# A minibinder against a CheW-like domain, one round at a time

Our target is a CheW-like domain-containing protein from unclassified Candidatus Rokubacteria: MSATATVVNTAVLETLVGLRVCIFTVGAEPFAFDLRRVREVVMLDELTSVPAAPPQIVGVANLRGDVLPIVDPGRLLGAAVRRTGRRRRALVVAGAGAHVGLLIDDVIGLETFDDVLEIGDASHQPYVACALGRLRRSDGFVTLLDADKVVATLRHREA

Our starting design is a minibinder of 94 residues: MTKEQKQFRKDIREGLQQMIKDMEKWYLENKDKISLDDFEEYQDDLWAKLPSYAAALLHVALGLTEEQGKELVKDVIADEKPKYKKVIKKLRAQ

Predicted structure:
Amino acid sequence: MSATATVVNTAVLETLVGLRVCIFTVGAEPFAFDLRRVREVVMLDELTSVPAAPPQIVGVANLRGDVLPIVDPGRLLGAAVRRTGRRRRALVVAGAGAHVGLLIDDVIGLETFDDVLEIGDASHQPYVACALGRLRRSDGFVTLLDADKVVATLRHREA
Amino acid sequence: MTKEQKQFRKDIREGLQQMIKDMEKWYLENKDKISLDDFEEYQDDLWAKLPSYAAALLHVALGLTEEQGKELVKDVIADEKPKYKKVIKKLRAQ
């Protein structure tokens, strides 16, 4: 059994068909998720505070009968959402077996990329633990986040 | 029941108790803006939804199903529910 195979791996397959992502902003900084992890963008009407919510969960929203926890990404991403009040938007993200609404400022758009680059010199940023890499655009880089890791940070933990 | 589930039950009970403790003061400070009937309706609606709200948090934090999350907290919410209704009754007697 000595057949050496240059096995087509997942990264090569994605290069052939392209990686589709949703690009969004938190403050001035762009981030992305694999489009398959993004369900929708919603405008938040009202947010209900719930006792016992972890600090990063700012409340819950009712979306067509479904209750969705809403997450402030500030500590995770090192950037602050600028929108306030009823102009707030949430990106509905699926990861780690759950759905959450991540507060965002804007969706820039949907794009396809051939490559995911190493995170490089952004290694000092708080989001590095949840990053898959970065995407090159003509005007700079966009951090590609791992939705499973982002949602997993919401797990209950001792101090 | 896990340690994390027990802690969540303790936290939500304490949070509900604090909400109830603060109800009367909040209503009296805002009675120019809301009738007692509307305040009671708001409270009834909130308390009816609390099991679903807690279940959503438990799903994200601990991986429980919606049914498991609701079941985890239903007795805690039921124990505290009569206390908010007593506050409403007290306010109506004034």

Let's look at the site. Helix 1 of the binder lies against a target loop at P51 and A52. Helix 2 covers a largely nonpolar patch that includes target V50, I57, V60, V67 and P69, and it forms hydrogen bonds with target G97, R155 and H156.

All the structures and binding outcomes here are computed, and none is measured. Each round mutates the best design so far, which I call the template.

## The P51 loop and the patch beside it

We begin with G to M at position 15, where the glycine only grazes target P51. Predicted affinity after this mutation stands far below that of the template, and no reliable pose emerges. Helix 1 probably passes too close to the loop to leave room for methionine.

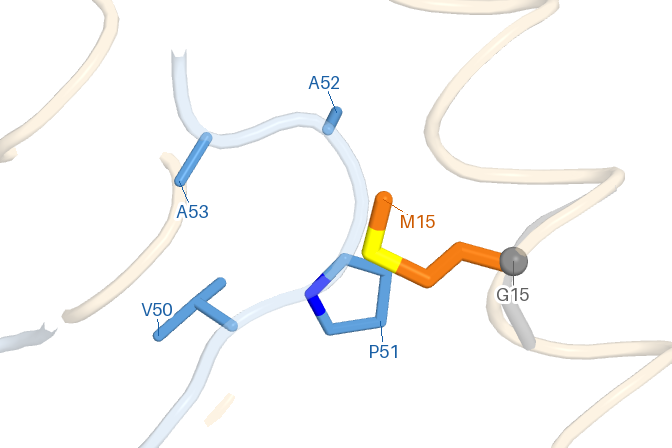
G to M at position 15, overlaid on the template's pose near target P51 and A52, with the old residue gray, the new one orange and the target's residues blue. The close-ups each come from a single predicted structure, whose polar contacts are dashed; only those that persist from model to model count as bonds in the text.

The next round combines S to M at position 52, Y to E at 53 and A to M at 61. The serine brushes target V67, the tyrosine covers target T48, V50, V60 and V67, and the alanine shares a backbone hydrogen bond with target H156. Introduced together, these mutations give a predicted affinity that is roughly conserved, and the template stays. The glutamate loses target V67 but hydrogen-bonds to T48, while M52 and M61 pick up target V67 and P54, respectively. Gains and losses may cancel.

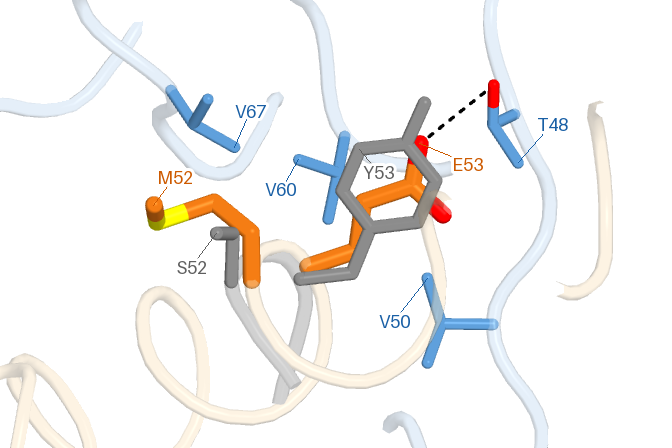
Y to E at position 53 and S to M at 52, with target T48, V50, V60 and V67.

Now take D to E at position 11, where the aspartate rests against target A52. On this prediction, the mutation would make binding weaker. The variant cannot be placed with confidence. Since the charge is unchanged, the extra length may be responsible.

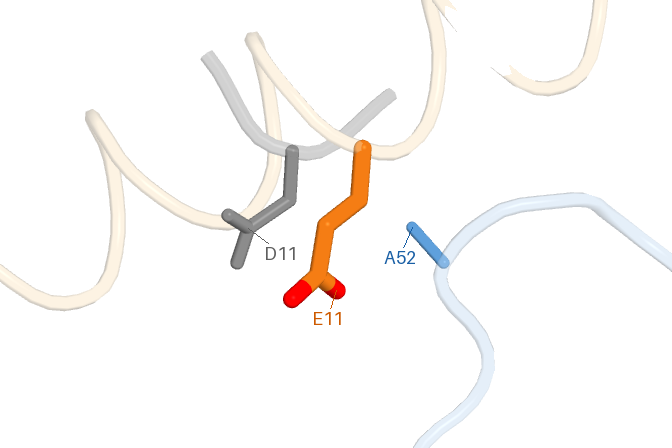
D to E at position 11, beside target A52.

Then come D to M at position 11, V to F at 60 and A to H at 61. The aspartate meets target A52, the valine sits against target V100 and L154, and the backbone at 60 and 61 bonds to target R155 and H156. Next to the template, this variant is predicted to bind far worse. It has no dependable pose. Crowding by the new rings is plausible, but we cannot single out one mutation.

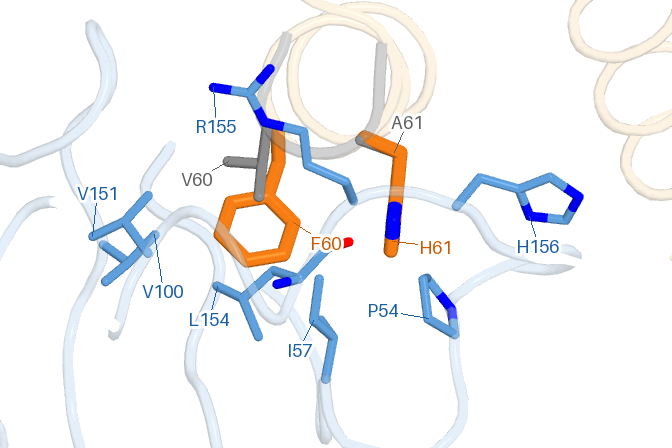
V to F at position 60 and A to H at 61, overlaid on the template's pose near target P54, V100, L154 and H156.

What about S to Y at position 52, at the fringe of target V67? Computed affinity stands about level with that of the template, so serine stays. The tyrosine hardly reaches V67 either, suggesting that this position contributes little.

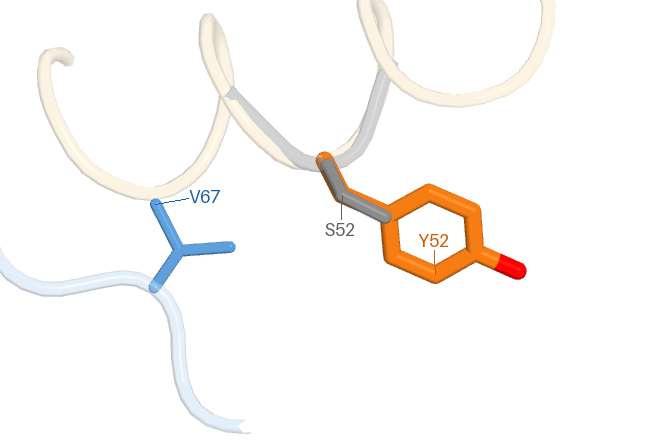
S to Y at position 52, beside target V67.

Next is I to F at position 12, where the isoleucine leans on target P51. This mutation gives a predicted affinity that is greatly improved, and F12 enters the template. The ring touches both P51 and A52 of the target. Aromatic faces often sit well against proline, and the broader coverage probably explains the gain.

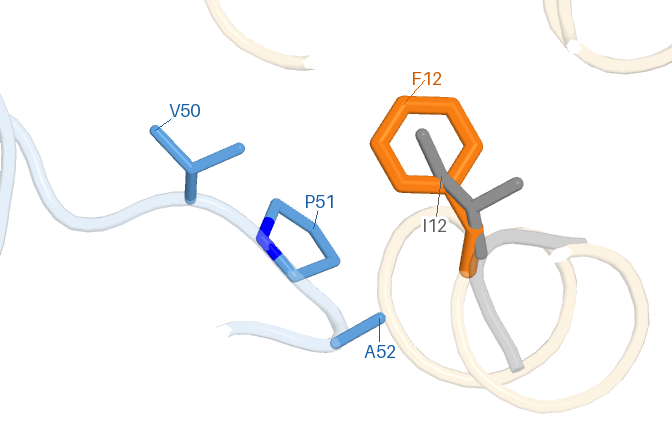
I to F at position 12, with target V50, P51 and A52.

## Along the face of helix 2

We turn to L to M at position 57, a leucine nestled among target V50, A53 and I57. On this prediction, the mutation would make binding much weaker. Methionine keeps those neighbors, but binder A61 loses its hydrogen bond to target H156, and binder L62 loses contact with it too. The longer side chain may nudge this end of the helix out of place.

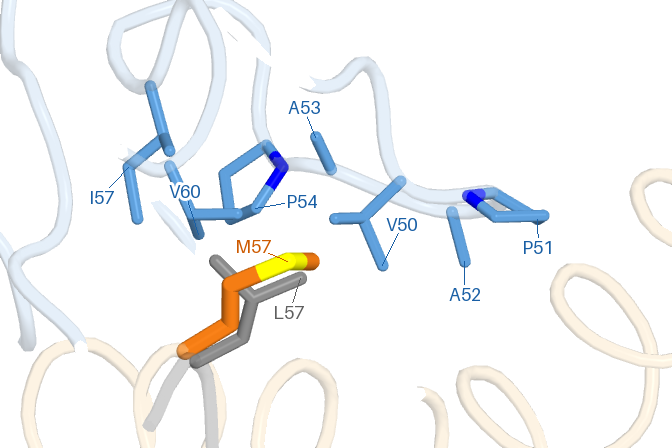
L to M at position 57, among target V50, A53 and I57.

Consider H to R at position 59. The histidine bonds to the backbone of target G97, touches A98, and bonds through its own backbone to target R155. Next to the template, the variant is expected to bind about equally well, and histidine stays. Arginine retains only the A98 contact, so those hydrogen bonds may add little, perhaps because water can replace them.

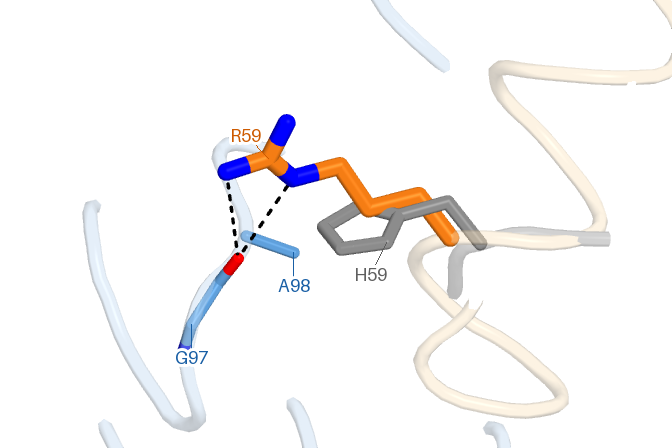
H to R at position 59, with target G97 and A98.

Now we have A to Q at position 56, where the alanine faces target V67 and P69. Modelled affinity stands far below that of the template. Glutamine meets the same residues, so the contacts alone don't explain the drop. My inference is that a tight, nonpolar spot accommodates a long polar side chain poorly.

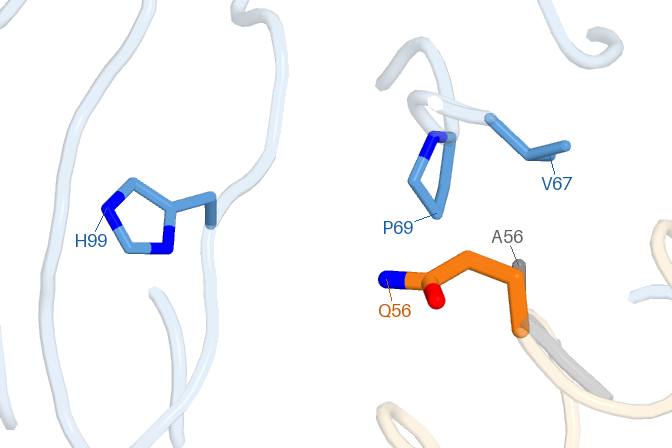
A to Q at position 56, with target V67, P69 and H99.

This round brings A to I at position 61, which holds target H156 backbone to backbone. Introduced into the binder, it gives a computed affinity that is improved, and I61 joins the template. Isoleucine preserves the hydrogen bond and adds packing against target P54 and H156, although binder Y53 lets go of target V50. It likely covers surface that alanine is too short to reach.

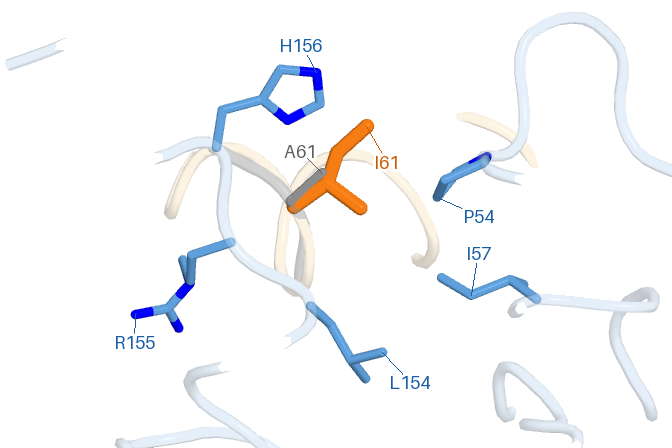
A to I at position 61, with target P54, R155 and H156.

Next we combine F to Y at position 12, A to T at 54 and L to V at 57. The phenylalanine covers target P51 and A52, the alanine skims target V50, and the leucine meets target V50, A53 and I57. On this prediction, the combination would make binding stronger, and all three mutations carry forward. Y12 and V57 keep their partners and T54 now sits against target V50, while binder D11 eases off target A52. Threonine and the smaller valine may share the space around V50 more comfortably, but no mutation is tested alone.

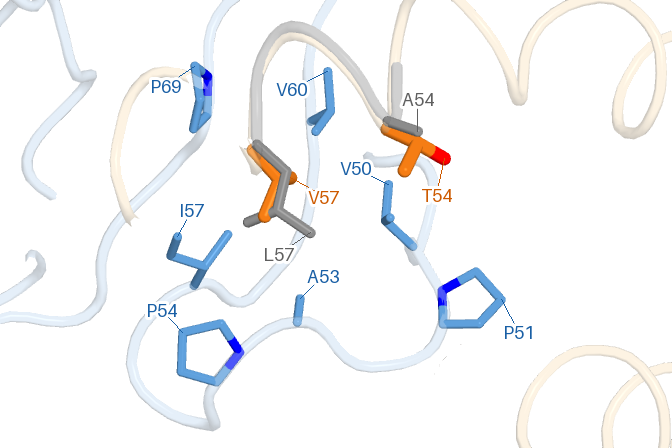
L to V at position 57 and A to T at 54, with target V50, A53 and I57.

## Beside P51 and G97

Back on helix 1, we have L to I at position 16, another neighbor of target P51. The variant is predicted to bind about as well as the template, which keeps leucine. Isomers of similar size seem to serve alike here, since the P51 contact survives. Binder E4 also comes against target E158, pairing like charges with no evident net cost.

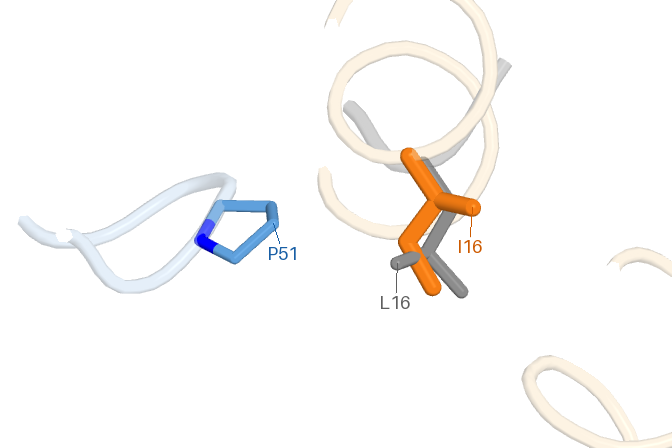
L to I at position 16, beside target P51.

Now comes H to Q at position 59, where histidine engages target G97, A98 and R155. Predicted affinity stands roughly level with that of the template, which is unchanged. Glutamine only brushes those residues, again suggesting that the histidine's contacts are dispensable.

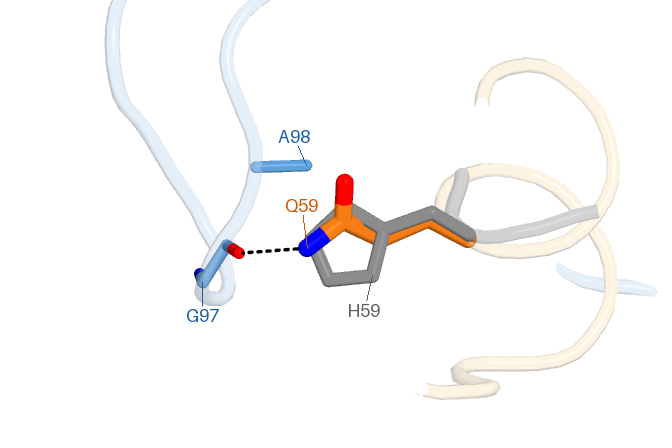
H to Q at position 59, with target G97 and A98.

Another round joins F to V at position 39, H to M at 59 and A to E at 78. Of the old residues, only the histidine steadily touches the target, at G97, A98 and R155. These mutations give a modelled affinity that is essentially conserved, and none is kept. Methionine just grazes target R155, the other two make no steady contact, and binder E4 again meets target E158. Position 59 appears tolerant of quite different chemistry.

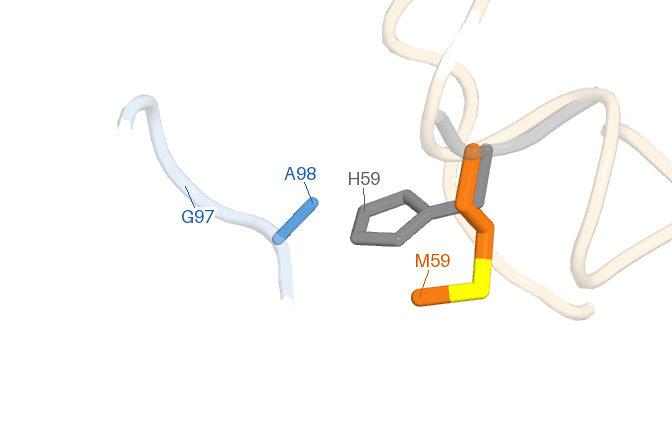
H to M at position 59, with target G97 and A98.

## Across both contact helices

Take G to M at position 15, Y to L at 53 and V to M at 57. The glycine lies by target P51, the tyrosine on target T48, V60 and V67, and the valine among target V50, A53 and I57. On this prediction, binding would be much weaker, and no trustworthy pose results. Each methionine is unfavorable alone in an earlier template, so we cannot judge the leucine.

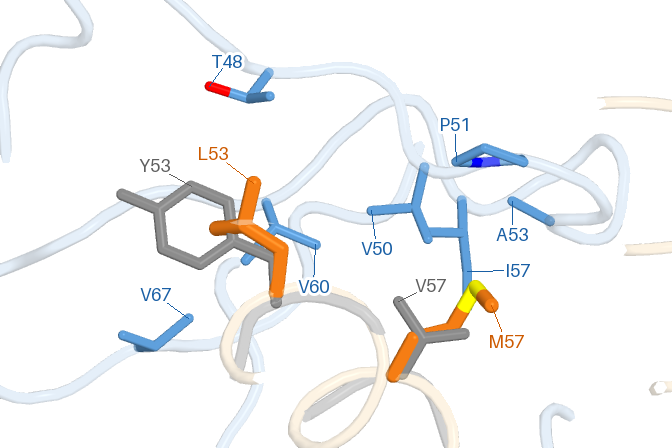
V to M at position 57 and Y to L at 53, with target T48, V50, I57 and V67.

Then we have F to D at position 8, D to P at 11 and V to I at 57. The phenylalanine rests on target A52, which the aspartate only skims, and the valine meets target V50, A53 and I57. Next to the template, this variant is predicted to bind far worse. D8 has no steady contact, P11 hardly touches A52, and the new isoleucine trades target A53 for V60 and P69. The lost ring, a proline within a helix and the shifted packing could each contribute.

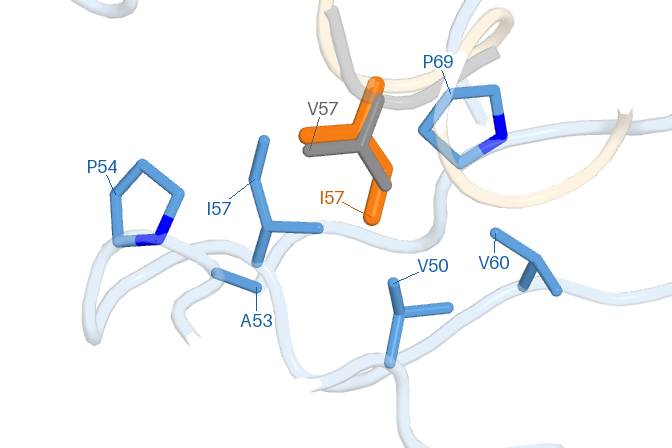
V to I at position 57, with target V50, A53, I57, V60 and P69.

Now consider F to M at position 8, G to E at 15 and V to W at 60. The phenylalanine touches target A52, the glycine grazes target P51, and the valine contacts target P69, V100 and L154 while its backbone bonds to R155. Computed affinity stands far below that of the template. M8 keeps A52, E15 meets target P51 and bonds to the A52 backbone, and the tryptophan extends to target I57, V71 and V151. Yet binder Y12, A56 and H59 lose their holds on target A52, P69 and G97, respectively. The added bulk probably disturbs the surrounding fit.

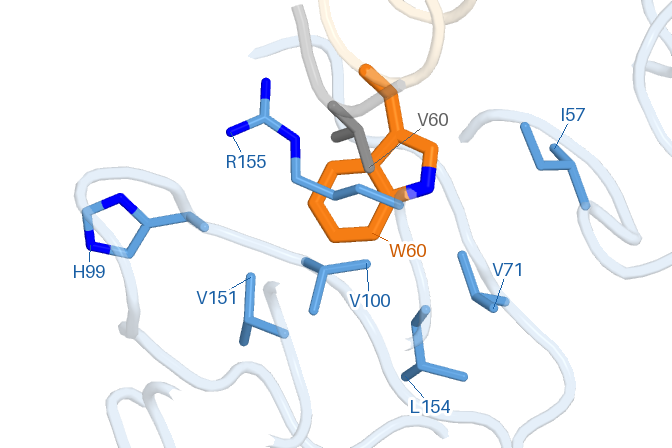
V to W at position 60, with target I57, V71, V100, V151 and L154.

## The interface as a whole

The best design overall carries Y12, T54, V57 and I61, and has a confidently modelled interface. It is predicted to bind far better than the start: MTKEQKQFRKDYREGLQQMIKDMEKWYLENKDKISLDDFEEYQDDLWAKLPSYTAAVLHVILGLTEEQGKELVKDVIADEKPKYKKVIKKLRAQ

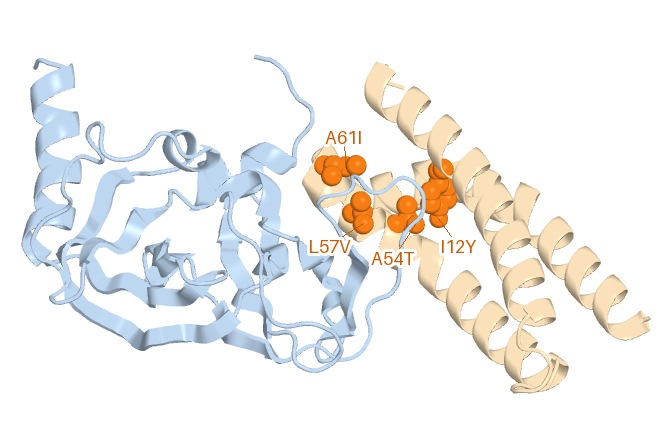
The whole final complex, with the target pale blue, the binder pale orange and the side chains that differ from the start as orange spheres.

So what does this target want? Against its P51 and A52, the predictions favor an aromatic ring at binder position 12, flanked by F8 and by leucine or isoleucine at 16, with glycine at 15. Aspartate is preferred to glutamate at 11.

On helix 2, they favor a small alanine at 56 and isoleucine at 61, reaching target P54 while keeping the backbone bond to H156. Compact valine at 57 and threonine at 54 do well in combination with Y12. Binder Y53 and V60 cover the nonpolar patch, though neither is varied alone. Positions 52 and 59 look permissive.

The predictions argue against methionine at 15 or 57 and glutamine at 56, and less directly against large rings at 60 or proline in helix 1. They favor nonpolar coverage where there is room, and small side chains where the binder already lies close.